Researcher: The binder covers a patch of mostly strand residues, both hydrophobic and charged, on a type II toxin-antitoxin system RelE/ParE family toxin from Rhodospirillales.

The target sequence is MKLVIESAALKALRKLPKADADALREKLKAFAADPYSKHGWAKAFAPGIGRIRHGDWRAIYRIDGGVLTVFVLKIGNRREIYR

The starting nanobody is EVQLLESGGGEVQPGGSLRLSCAASGFTVRNSILSWYRQAPGKQREWVSHILFLDLTFYAESVKGRFTISRDNAKNTLYLQMSSLRAEDTAVYYCARHYDDDDQPTTVWGQGTLVTVKP

This is the structural model for those sequences.
């Protein structure tokens, strides 16, 4: 599956500590390579939309037409992200 | 307390239009993952549309080009504008909020509003 990171998500990744950014990129690559396997850090909210987690960080993704697109990176308590 | 309240349903002729509303309380629609679903009599609930933050929108193929999801952050309300309605669009329409509650994907549903497209 092709991985695309939108400009807002790229900007957010550059602001993270390097170790966190690298870990999140590796999870995104792993998910794109095998989105059907169980990943403890990936959960879907709706058909083709979900989040990939590393620590307190969340990457919101969409799958459409064999493309995994990352739209935004959010930080914070899980309740605060979605309130 | 997170709550969703749908309104705007009714009877309409084929080719007609309706706008459904979903008033939200207990959270802000601005930064939420929100959806519309529908359930026709005797069928499973099916996904219609969702909207992400930054107003990124997505639609089921059966409604693409006819339905528009939107939100009004000042009124804290989600909308579904339906056009070119067909008999197969007859269903109870539900709005939903999706969020991650302590690593558990959670969906909160509204009570539903009935849309009937008369032949």

Modeller: Every structure and outcome here is a model's prediction, unverified by measurement. Numbering is sequential along each chain, and residues are the binder's unless I call them the target's.

Researcher: Should L56I, in CDR2, go into affinity maturation?

Modeller: It is optional; predicted binding is about the same, so the start remains our baseline. Leucine rests against target F71, while isoleucine only grazes it, apparently at little cost.

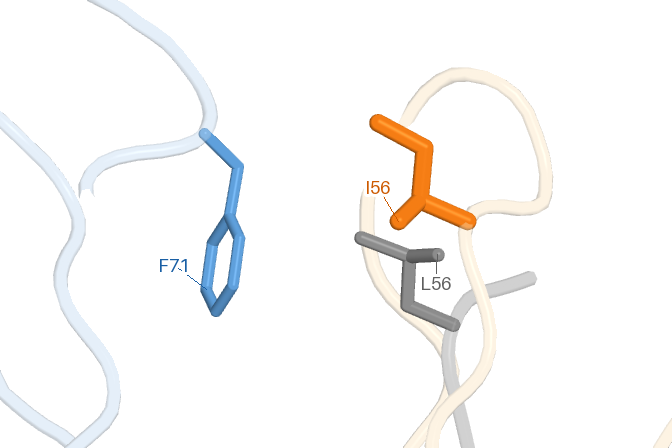
L56I beside target F71, with the old side chain gray, the new one orange and target residues blue. These views use one predicted model apiece and draw its polar contacts as dashes; the text goes by what most predictions agree on, which may be fewer bonds.

Researcher: Can L56I with Q104E, in CDR3, out-bind the baseline?

Modeller: No, the prediction is a tie, and neither is kept. Here I56 does lie against target F71, while position 104 only brushes target K43, charged or not.

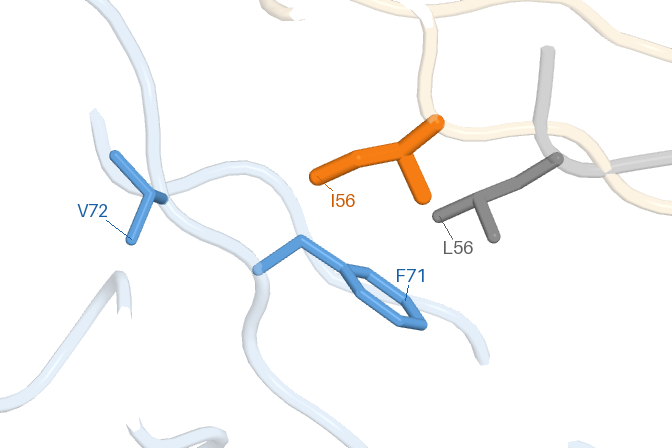
L56I with target F71 and V72.

Researcher: Are G26W and T28Q, together in CDR1, favourable for binding?

Modeller: They are predicted to be neutral, so the baseline stands. Both positions go from no stable contact to skimming target R83, probably too lightly to matter.

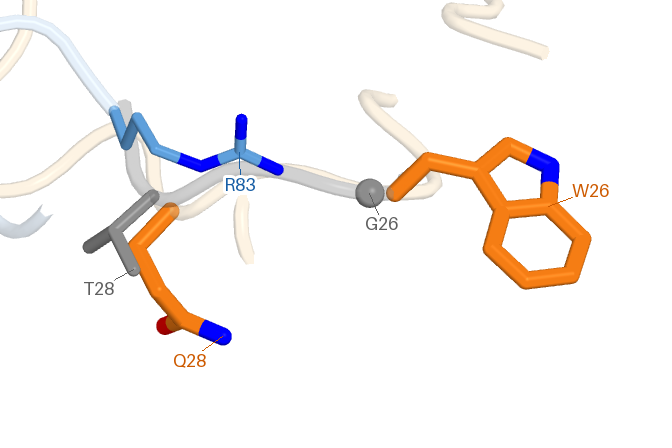
G26W and T28Q with target R83.

Researcher: Should the CDR3 pair D100E and D102N go forward?

Modeller: Yes; it boosts predicted binding and joins the baseline. E100 retains the contact with target F45 and the salt bridge to target R51, and now also lies against that arginine and pairs with target R58. Glutamate's extra reach plausibly suits this basic patch. N102 gives up a salt bridge to target R78, but the two effects cannot be separated.

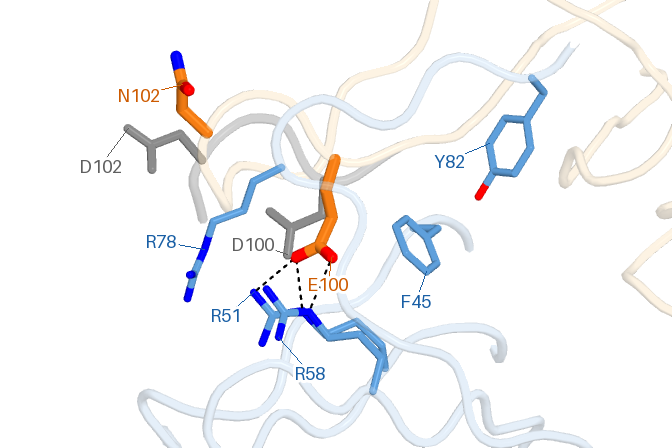
D100E and D102N with target F45, R51, R58 and R78.

Researcher: Can the L56M design beat that baseline?

Modeller: No, it ties in the model, so leucine stays. Methionine makes a similar hydrophobic contact with target F71.

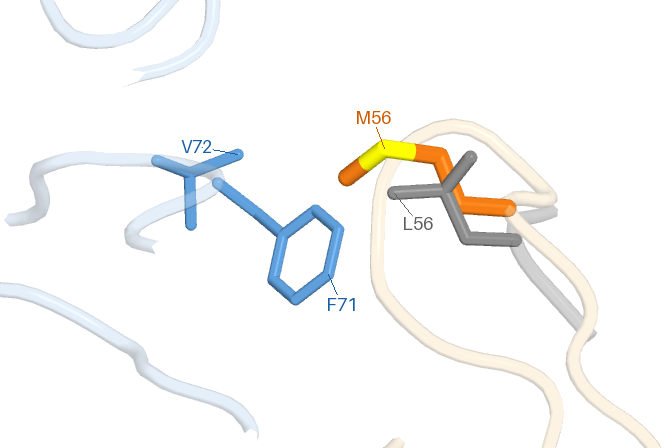
L56M with target F71 and V72.

Researcher: Is L56T with F58S, both in CDR2, a favourable change?

Modeller: It is computed as neutral, and is not kept. Both smaller residues still meet target F71, but position 58 loses target R62. The binder shifts, bringing W47 and H50 against that arginine while L52, F53 and D103 each lose a contact. The gains and losses may cancel.

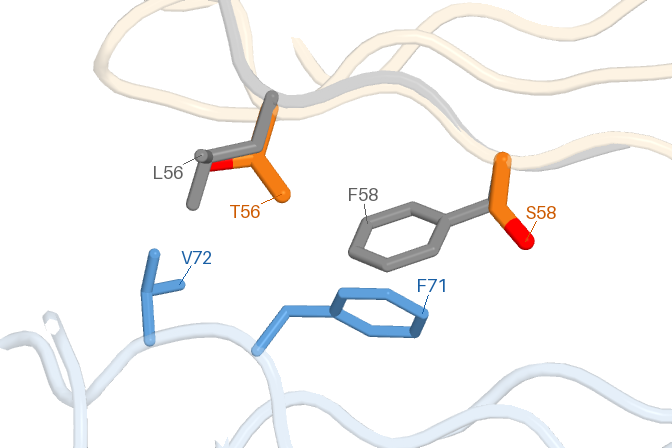
F58S and L56T with target F71 and V72, the old binder overlaid on the new pose.

Researcher: Does L52D, in CDR2, belong in the maturation round?

Modeller: Yes; modelled binding improves, and it enters the baseline. Leucine sits against target I49, whereas aspartate meets target F71 in a shifted pose. I33 moves from target F45 to target I60, framework Y37 hydrogen-bonds to the backbone of target P47, and W47 reaches target R62, though F53 and L56 lose contacts. Aspartate is an unlikely partner for an aromatic ring, so I suspect the repositioning brings the benefit.

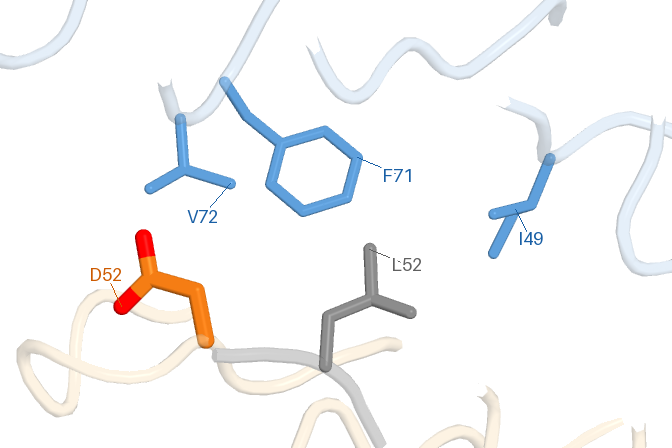
L52D with target I49, F71 and V72.

Researcher: Can F58S alone out-bind this baseline?

Modeller: No, it falls short in the prediction and is dropped. Phenylalanine covers target E6, R62 and F71; serine offers just a hydrogen bond to the arginine. The binder moves and loses the new I33, Y37 and W47 contacts, which may explain the decline.

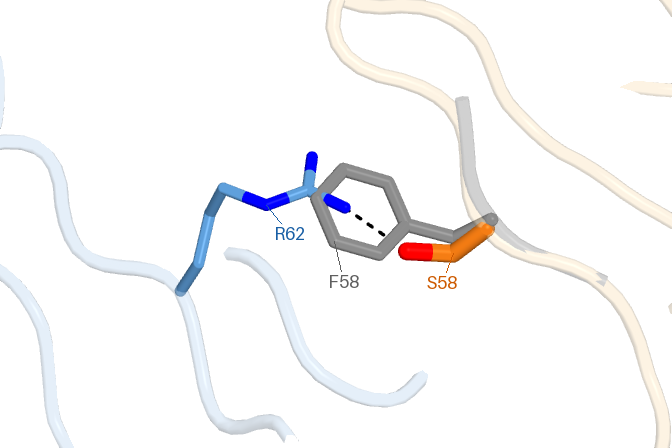
F58S with target R62, the old binder overlaid on the new pose.

Researcher: Would you call F58G with Q104E favourable?

Modeller: Yes, the model favours the pair, and both are kept. G58 gives up the ring's contacts and scarcely reaches target R62, but position 104, previously disengaged, forms a salt bridge with target K43. W47 also gains target I49, and E61 a backbone hydrogen bond to target D64. Neither substitution earns sole credit, and Q104E belongs to an earlier tie, so context seems important.

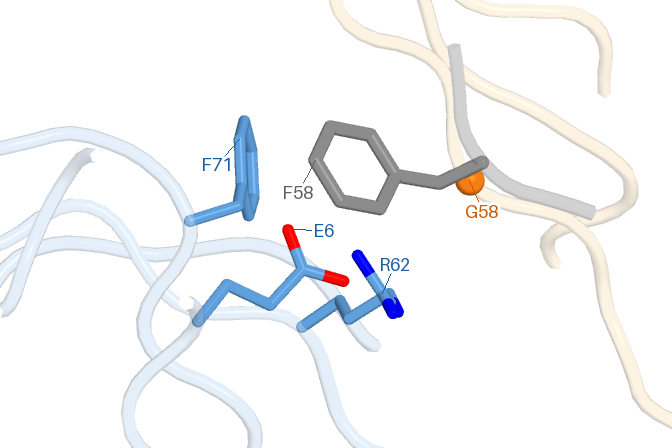
F58G with target E6, R62 and F71.

Researcher: Should L54G, in CDR2, be carried forward?

Modeller: Yes; it is expected to strengthen binding, and joins the baseline. Neither residue holds a steady target contact, so direct interactions do not explain it. Elsewhere, I33 gains target F71 and H50 gains target I49, perhaps because glycine lets the loop settle differently.

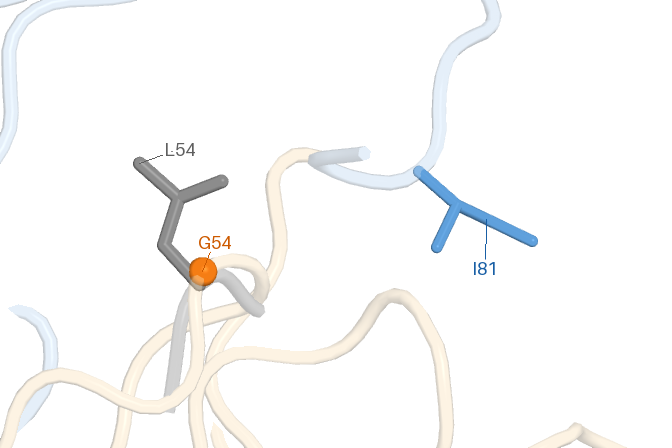
L54G with target I81.

Researcher: Can D103A, in CDR3, outdo the baseline?

Modeller: No, they are predicted to be level, so aspartate stays. Alanine loses the salt bridge to target R58 but preserves the backbone hydrogen bond to target R51. E100 already pairs with both arginines, which may make this charge dispensable.

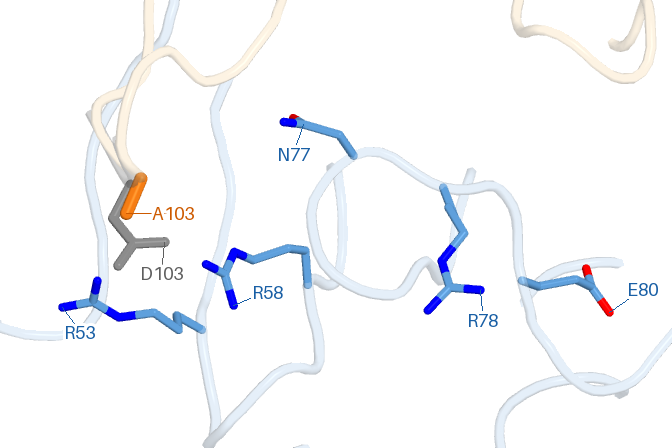
D103A with target R53, R58 and R78.

Researcher: Is L56F favourable for binding?

Modeller: No, it is predicted to be strongly unfavourable and is discarded. Leucine by now only brushes target A8. Phenylalanine presses against target E6 and R62, and the pose changes: I33 trades target I60 and F71 for target F45 and I49, and Y37 leaves target A46. The bulky ring seems to gain its contacts at the wider interface's expense.

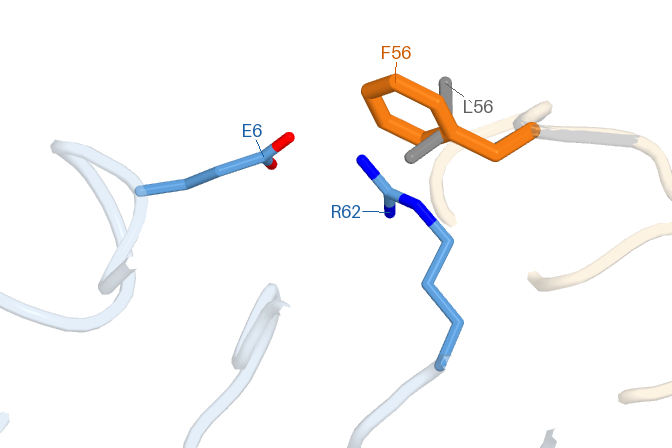
L56F with target E6 and R62, the old binder overlaid on the new pose.

Researcher: Should H50W in CDR2 and E100Y in CDR3 enter the round together?

Modeller: No; predicted binding is far worse. The model cannot place this binder reliably, so its contacts are unknown. In the baseline, H50 fits against target I49, R62 and F71 and hydrogen-bonds to the arginine, while E100 pairs with target R51 and R58. Tryptophan may crowd its site and tyrosine removes the charge; either or both could be responsible.

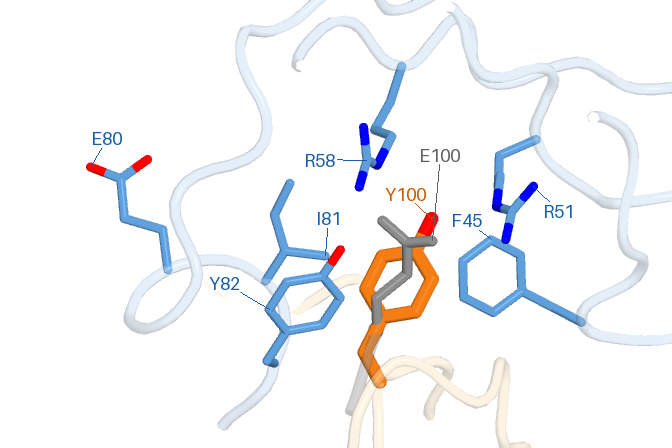
E100Y with target F45, R51 and R58.

Researcher: Can the D52I design out-bind the baseline?

Modeller: No, it is computed to fall far short, so D52 remains. Aspartate touches target V72, while isoleucine engages target I49, R62 and F71, with I33 and Y37 displaced much as with L56F. Since aspartate also beats leucine, a hydrophobic side chain here may encourage a poorer pose.

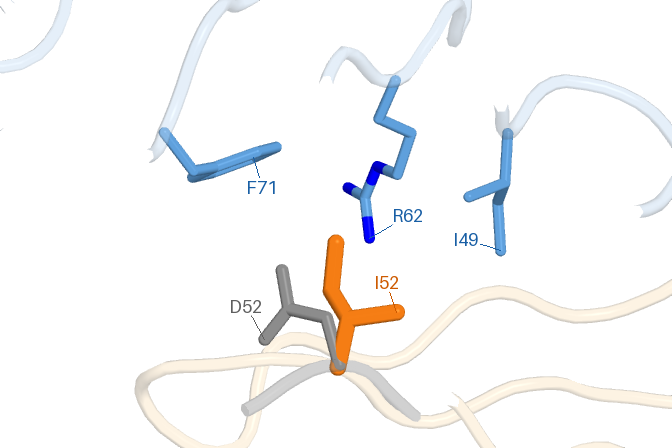
D52I with target I49, R62 and F71, the old binder overlaid on the new pose.

Researcher: Is I33L, in CDR1, a favourable substitution?

Modeller: Yes, it is favourable in the prediction and is kept. Both isomers nestle against target I60 and F71, but with leucine, D52 regains target F71 and F53 regains target I60. The different branching probably lets neighbours fit this hydrophobic patch more closely.

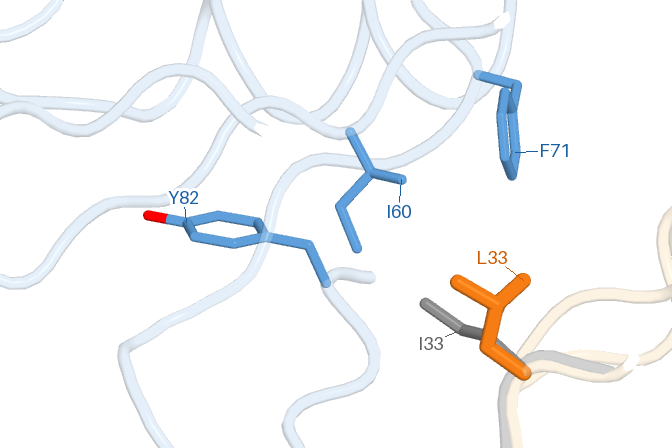
I33L with target I60 and F71.

Researcher: Should N31E, also in CDR1, go forward?

Modeller: It is optional; modelled binding is essentially unchanged, and the baseline keeps asparagine. Neither side chain makes lasting contact with the target.

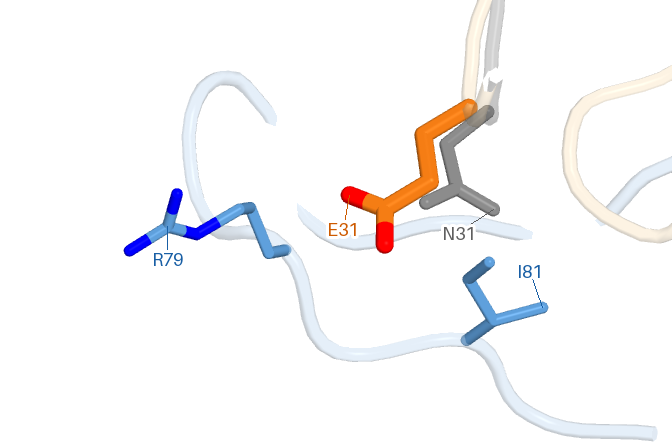
N31E with target R79 and I81.

Researcher: Which design is best overall?

Modeller: The one carrying I33L, L52D, L54G, F58G, D100E, D102N and Q104E. It is predicted to bind far better than the start, with a confidently modelled interface.

Its sequence is EVQLLESGGGEVQPGGSLRLSCAASGFTVRNSLLSWYRQAPGKQREWVSHIDFGDLTGYAESVKGRFTISRDNAKNTLYLQMSSLRAEDTAVYYCARHYEDNDEPTTVWGQGTLVTVKP

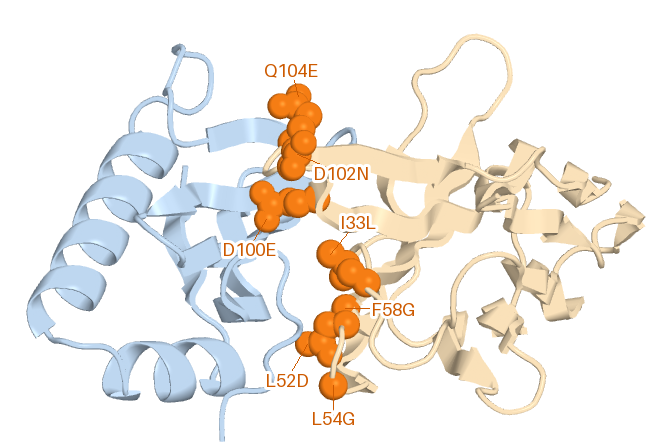
The final complex, with the target pale blue, the binder pale orange and side chains that differ from the start as orange spheres.

Researcher: What does this target want from a binder?

Modeller: The predictions favour hydrophobic L33 and F53 over target I60, F71 and V72, with H50 and W47 against target I49 and R62. Framework Y37 holds target A46 and P47, while H98 and P105 cover target F45. Acidic side chains appear to suit the basic patch: E100 for target R51 and R58, and E104 for target K43, though each arrives with a second substitution. At 103, the backbone hydrogen bond may suffice.

In CDR2, the predictions favour aspartate at 52 and glycine at 54, plus glycine at 58 when paired with E104. They argue against leucine or isoleucine at 52, phenylalanine at 56, serine alone at 58, and H50W combined with E100Y. Extra local contact seems a poor bargain when it pulls positions 33 and 37 away from their target partners.